Design review of a nanobody against the DnaJ J domain

The target is the J domain of the chaperone protein DnaJ from Coxiella burnetii.

Target sequence: DYYEVLGVNRNATEAEVKKAFRRLAMKYHPDRNPGDKDAEVKFKEAREAYEVLCDSRKRASYDQFG

Starting nanobody sequence: EVQLVESGGGLVQAGGSLRLSCAASGSIDSAILMGWYRQAPGKQRVVVASIGIDGSTYYSNSVKGRFTISRDNAKNTVYLQMNSLKPEDTAVYYCWLFSDTINDYWGQGTQVTVSS

The two are predicted to dock like this:
């Protein structure tokens, strides 16, 4: 669940989604966590969730079908 | 689009110091991370240091204690103070920026050469 990945409510605003992604990206970016496979997975999951939830069209489709 | 402009590279003797600057321009309102990579001849480009919008820093083990990264958030400019330089630090240094639009931006690179 993309909302759970970012740690935000299902009714989160775009600003709240962006803020959540920024926090996770700074924490888990692979270049700040070299060799850490857990961080790599978490960063990839956060990026995937953000790419869908930050775009109103993709978010609407996700909410409907995902 | 973000453009990164590096300055401050050059030739310096071992034990010397250089200060690199990288200014970000264009449509960026905030960068999540900015930093520096370097690429020595015949080697892969590797991270040297990074700084987040929260001020947190990261240094590779090879430069800890010798290099200091800092950031002017108002100017979206990152600085790398390089002290106690060694011939092993010889490389092209690239400025890097990771934005909240999920983009990586790279400068063209600045040569740093440390002579023995």
């Amino acid at each position: 669940d993309y909302y759970e990945v970012l740690g935000v409510n299902r009714n989160a605003t775009e600003a709240e989604v962006k803020k959540a992604f920024r926090r996770l990206a700074m924490k888990y970016h692979p270049d700040r966590n070299p060799g850490d496979k857990d961080a790599e997975v978490k960063f990839k999951e956060a990026r995937e969730a953000y790419e869908v939830l930050c775009d109103s069209r993709k978010r609407a489709s996700y909410d409907q079908f995902g | 689009e973000v453009q990164l402009v590096e300055s401050g590279g050059g030739l310096v003797q071992a034990g010397g110091s250089l200060r690199l600057s990288c200014a970000a321009s264009g449509s960026i309102d905030s960068a999540i991370l900015m930093g520096w990579y370097r690429q020595a001849p015949g080697k892969q480009r590797v991270v040297v240091a990074s700084i987040g919008i929260d001020g947190s820093t990261y240094y590779s083990n090879s430069v800890k204690g010798r290099f200091t990264i800092s950031r002017d958030n108002a100017k979206n400019t990152v600085y790398l103070q390089m002290n106690s330089l060694k011939p092993e630090d010889t490389a092209v240094y690239y400025c890097w920026l990771f934005s909240d639009t999920i983009n990586d931006y790279w400068g063209q690179g600045t040569q740093v050469t440390v002579s023995s």

All structures and outcomes here are computed predictions, and none has been measured in a laboratory.

The first step is I102L in the binder's CDR3, where Ile102 rests against the target's Phe21, Arg47, Tyr50 and Glu51. The swap is predicted to strengthen binding, and the variant becomes the parent sequence. Leu102 touches the same residues, so the contacts alone do not explain the gain. Leucine branches farther from the backbone and may fit this partly aromatic patch more comfortably.

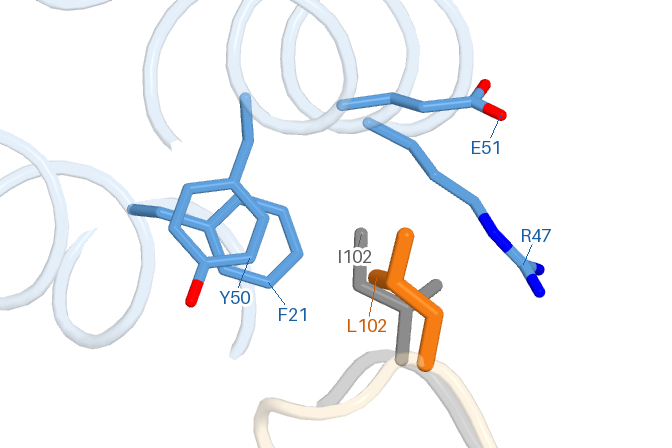
I102L beside the target's Phe21, Arg47, Tyr50 and Glu51, with the old side chain gray, the new one orange and target residues blue. The close-ups each come from a single predicted structure, whose polar contacts are dashed; the text counts only contacts that most of the models share.

Step two pairs Y58K with F98Y. In CDR2, Tyr58 lies against the target's Arg32 and Pro34, while Phe98 in CDR3 meets the target's His29 and Phe43. The modelled interaction is essentially unchanged, and the parent sequence stays. Lys58 trades the proline contact for a hydrogen bond to the backbone of target Arg32, and Tyr98 keeps the old ring's partners.

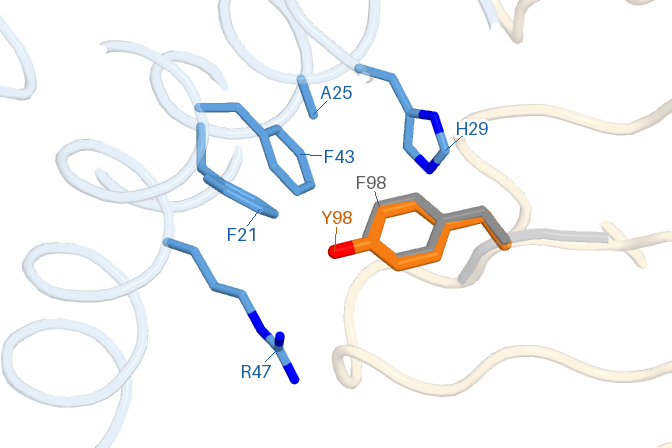
F98Y with the target's Phe21, Ala25, His29, Phe43 and Arg47.

Step three combines F98Y with M34R, at a CDR1 methionine that has no lasting contact with the target. The predicted effect is positive, and both swaps are carried forward. Tyr98 again sits against target His29 and Phe43, and the binder's Arg34 makes no steady contact. An indirect effect on the loops is possible, but neither swap is tested alone.

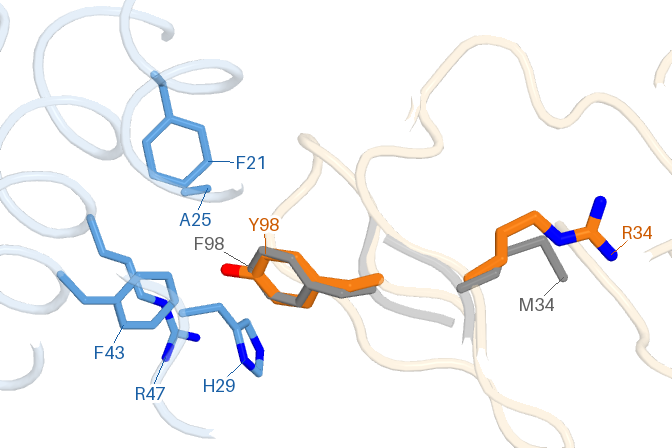
F98Y and M34R, shown with the target's Phe21, Ala25, His29, Phe43 and Arg47.

Step four, I53W, replaces a CDR2 isoleucine that leans on the target's Met26. Predicted binding stays about level, so the swap is not kept. Trp53 also leans on that methionine, and a backbone hydrogen bond to target Arg22 shifts from the binder's Asp29 to its Ser30. The larger side chain finds no new partner, which may be why it adds nothing.

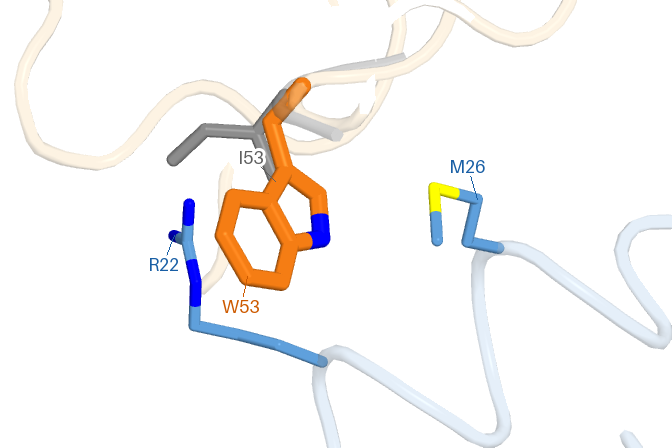
I53W next to the target's Arg22 and Met26.

Step five makes I53D and Y58K, changing the side chains that touch target Met26 and target Arg32 and Pro34, respectively. This variant is predicted to bind more tightly and becomes the parent sequence. Asp53 leaves the methionine for a salt bridge with target Arg22, and Lys58 hydrogen bonds to the backbone of target Arg32 while lying against that residue. The backbone bond to Arg22 again moves from binder Asp29 to Ser30. The new polar contacts could account for the gain, though the credit cannot be divided.

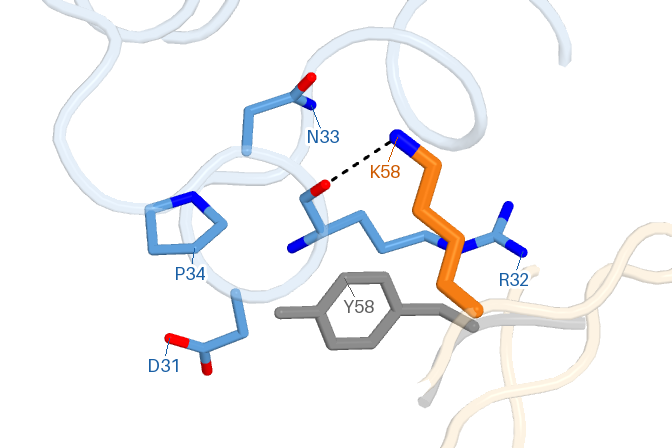
Y58K with the target's Asp31, Arg32, Asn33 and Pro34.

In step six, S30A and L102S alter the CDR1 serine whose backbone bonds to target Arg22 and the leucine on the patch around target Phe21 and Tyr50. The modelled interaction gets much weaker, and the pair is dropped. Ala30 preserves the backbone bond. Ser102 hydrogen bonds to target Arg47 but gives up the leucine's packing, and the binder's Asp100 gains a salt bridge with target Lys18. The likeliest reading is that these polar contacts cannot make up for the lost hydrophobic ones.

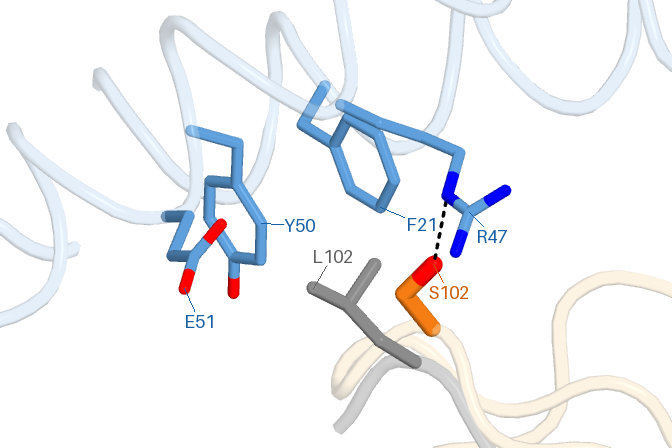
L102S with the target's Phe21, Arg47, Tyr50 and Glu51.

Step seven introduces L33F and K58F. Leu33 in CDR1 nestles among the target's Met26, His29 and Arg32, and Lys58 bonds to the backbone of that arginine. The pair is expected to hurt and is set aside. Phe33 additionally reaches target Ala25, but the binder's Ile32 loses touch with Met26. Phe58 lies against target Arg32 and Pro34 without the hydrogen bond. Crowding in CDR1, the missing bond or both could be responsible.

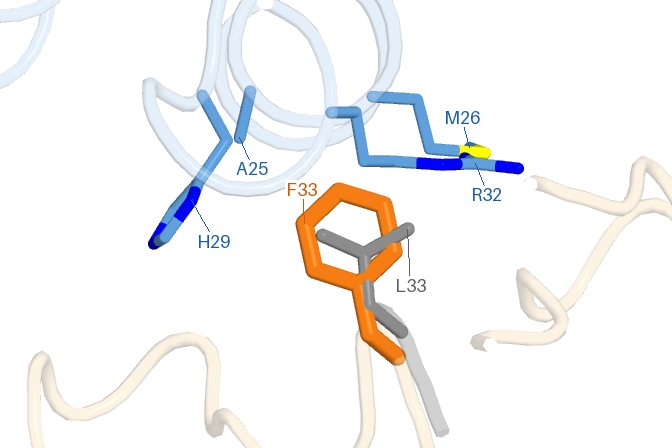
L33F among the target's Ala25, Met26, His29 and Arg32.

Step eight changes the same leucine with L33Y and adds S50T, at a CDR2 serine that hydrogen bonds to target Arg32. The predicted effect is strongly negative, so the parent sequence stands. Tyr33 hydrogen bonds to the target's Arg32 and to the backbone of its Ala25 and Met26. Thr50 keeps the serine's bond, but the binder's Ser56 loses its backbone bond to Arg32. Extra bulk may disturb how that arginine is held, despite the added hydrogen bonds.

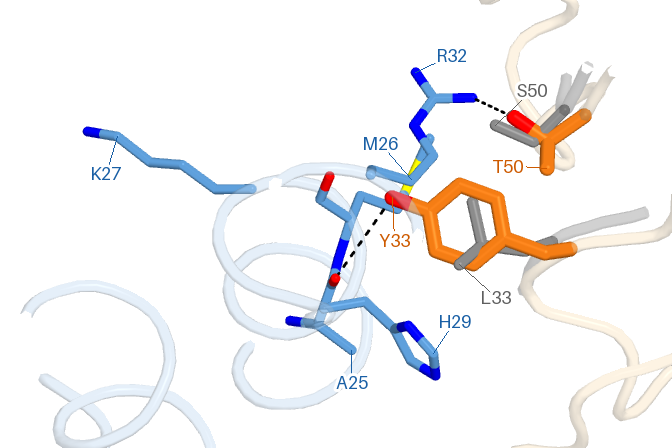
L33Y and S50T with the target's Ala25, Met26, Lys27, His29 and Arg32.

Step nine is D29E, at a CDR1 aspartate that only grazes target Arg22. It makes no appreciable difference to predicted binding and is not adopted. Glu29 is just as peripheral and carries the same charge, which probably explains the result. Elsewhere, binder Ser50 gains packing against target Arg32, while Ser56 loses its backbone bond to it.

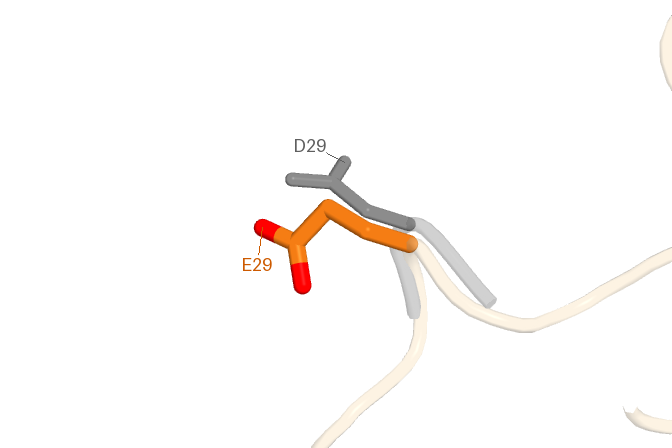
D29E, with no target residue near enough to be drawn.

Step ten joins L33N with D100G. Leu33 contacts target Met26, His29 and Arg32, while Asp100 in CDR3 touches target Lys18, forms a salt bridge with Arg22 and makes a backbone hydrogen bond to Tyr50. The variant is predicted to bind far more weakly and is discarded. It cannot be placed reliably on the target, so there are no new contacts to read. Losing either the hydrophobic packing or the charge pair could be the cause.

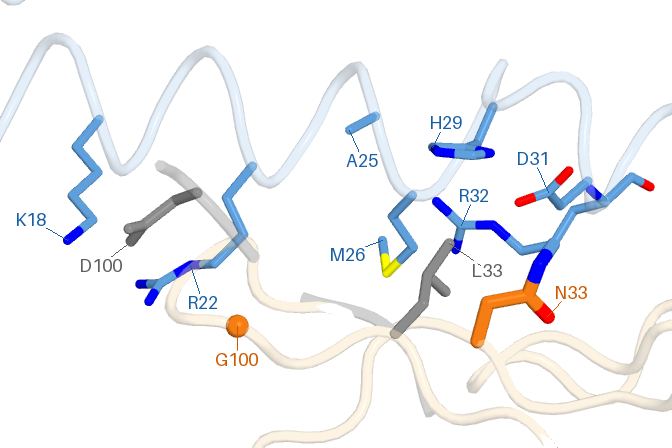
L33N and D100G with the target's Lys18, Arg22, Ala25, Met26, His29, Asp31 and Arg32.

Step eleven tries I32D and K58R. The binder's Ile32 sits on a helical surface formed by target Phe21, Arg22, Ala25 and Met26, and Lys58 engages target Arg32. The swaps are expected to hurt badly, and neither is kept. The binding arrangement becomes uncertain. Putting a charge on a largely nonpolar surface seems the likelier problem, though Arg58 may contribute.

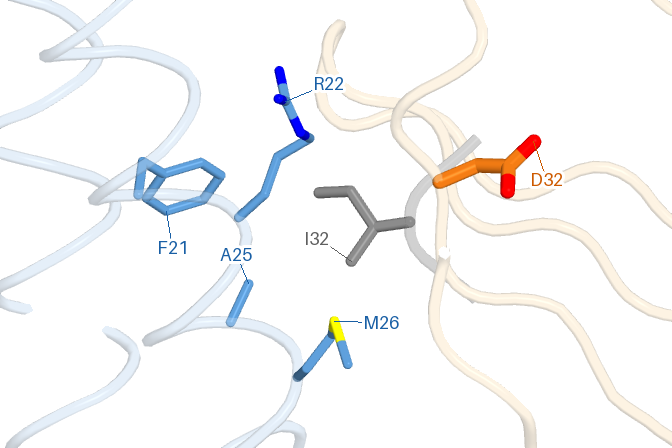
I32D with the target's Phe21, Arg22, Ala25 and Met26.

Step twelve brings A31K and I51V. The backbone of binder Ala31 bonds to target Arg22, and binder Ile51 only brushes target Arg32. Together they are predicted to weaken binding sharply and are rejected. Both new residues retain those contacts, but Ser30 loses its backbone bond to Arg22. A positive charge near that arginine, or altered support for CDR2, might be to blame, but the contacts say little about so large a drop.

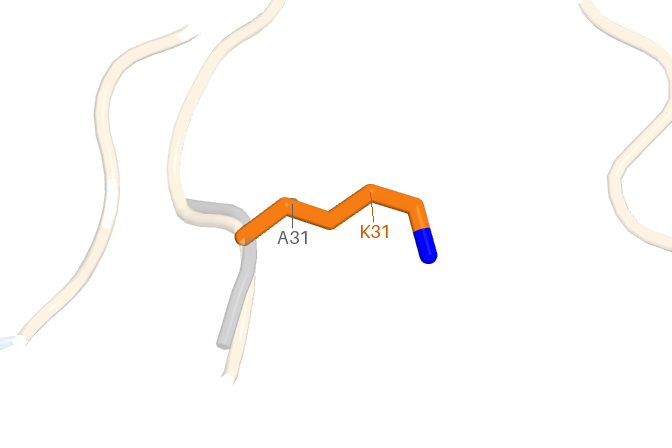
A31K, which has no target residue close enough to show.

Step thirteen applies I28T and D53A. Ile28 in CDR1 has no persistent target contact, and Asp53 forms the salt bridge with target Arg22. The modelled interaction gets stronger, making this the new parent sequence. Thr28 likewise makes no steady contact, and Ala53 only skims target Arg22 and Met26. The salt bridge appears dispensable in this setting, but the contacts do not reveal which swap helps or why.

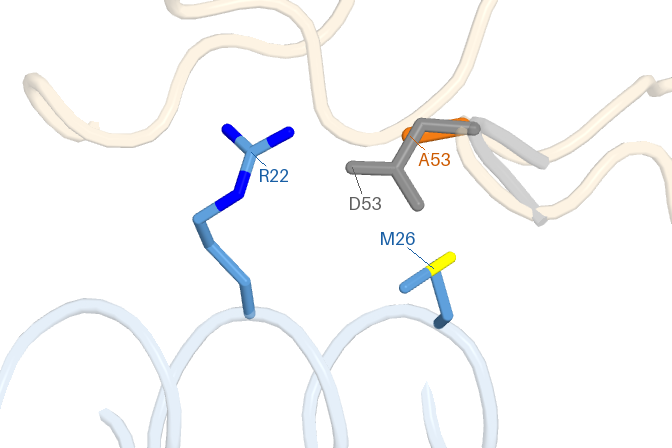
D53A beside the target's Arg22 and Met26.

Step fourteen tests A31Y and S56Y. Binder Ala31 bonds through its backbone to target Arg22, and Ser56 in CDR2 makes both backbone and side-chain hydrogen bonds with target Arg32. The predicted effect is negative, and the parent sequence is retained. The backbone bonds survive, but Tyr56 lacks the serine's side-chain bond, and binder Asp100 no longer packs against Arg22. Large rings may fit poorly around these arginines.

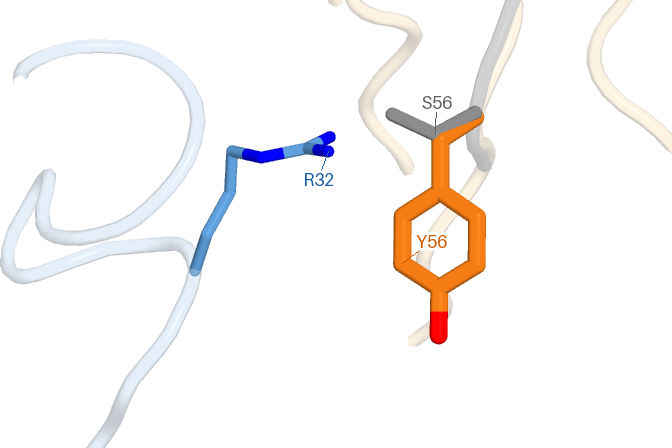
S56Y with the target's Arg32.

Step fifteen makes L33D and A53F, replacing the leucine among target Met26, His29 and Arg32 and the alanine at the fringe of Arg22 and Met26. The modelled interaction becomes far weaker, and the swaps are dropped. No dependable placement emerges. Since tryptophan was tolerated at binder position 53 in an earlier parent sequence, suspicion falls mainly on the charge at 33.

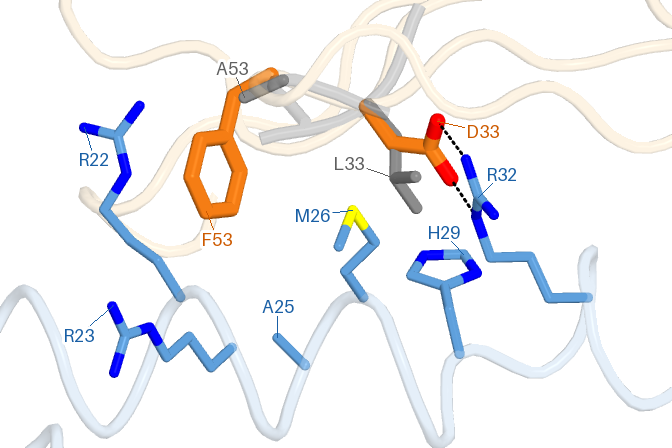
L33D and A53F with the target's Arg22, Arg23, Ala25, Met26, His29 and Arg32.

Step sixteen couples I32D with I51F. Binder Ile32 covers target Phe21, Arg22, Ala25 and Met26, while Ile51 hardly reaches target Arg32. This variant is predicted to bind much more weakly and is not kept. Its position on the target is unresolved. The result echoes step eleven, which points toward the shared aspartate, although Phe51 could also disrupt the nanobody's own packing.

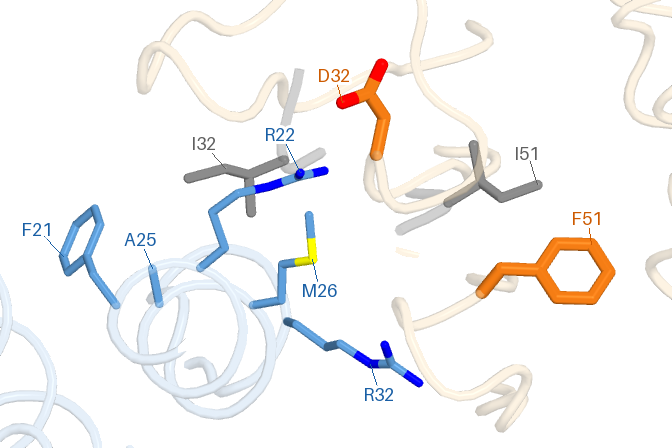
I32D and I51F with the target's Phe21, Arg22, Ala25, Met26 and Arg32.

The best design is the parent sequence from step thirteen, carrying I28T, M34R, I53A, Y58K, F98Y and I102L relative to the start. It is predicted to bind far more tightly than the starting nanobody, and its interface is modelled with confidence.

Final sequence: EVQLVESGGGLVQAGGSLRLSCAASGSTDSAILRGWYRQAPGKQRVVVASIGADGSTKYSNSVKGRFTISRDNAKNTVYLQMNSLKPEDTAVYYCWLYSDTLNDYWGQGTQVTVSS

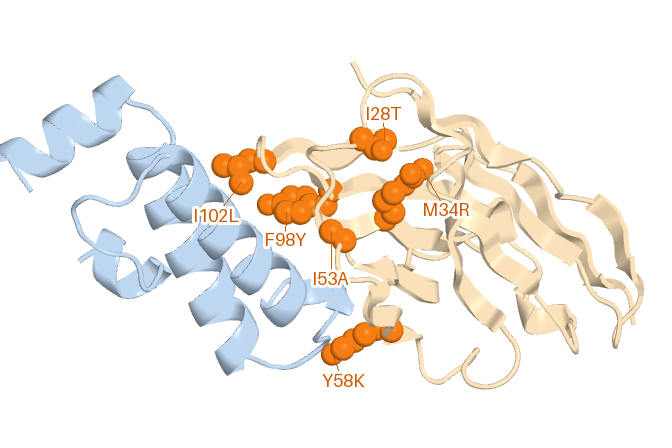
The final complex, with the target pale blue, the binder pale orange and side chains that differ from the start as orange spheres.

Against this target, the predictions favor medium-sized aliphatic side chains at the heart of the interface. The binder's Ile32 and Leu33 cover the stretch from target Phe21 to Arg32, and Leu102 fits the patch of target Phe21, Arg47, Tyr50 and Glu51. That leucine is the only gain traced to a single swap. Aromatic residues complete the packing, with binder Trp96 and Tyr98 at target His29, Tyr98 also at Phe43, and framework Tyr37 hydrogen bonding to target Asp31.

The favored designs also surround the target's arginines with polar partners. Target Arg22 meets binder Asp100 and the backbone of Ser30 and Ala31, while target Arg32 is held by the small serines at binder positions 50 and 56, alongside Lys58. Position 53 is permissive, and position 29 accepts either acidic residue. On the evidence of paired swaps, the predictions argue against aspartate at binder position 32, polar or aromatic replacements at 33, serine at 102, glycine at 100, and bulky residues at 31 or 56.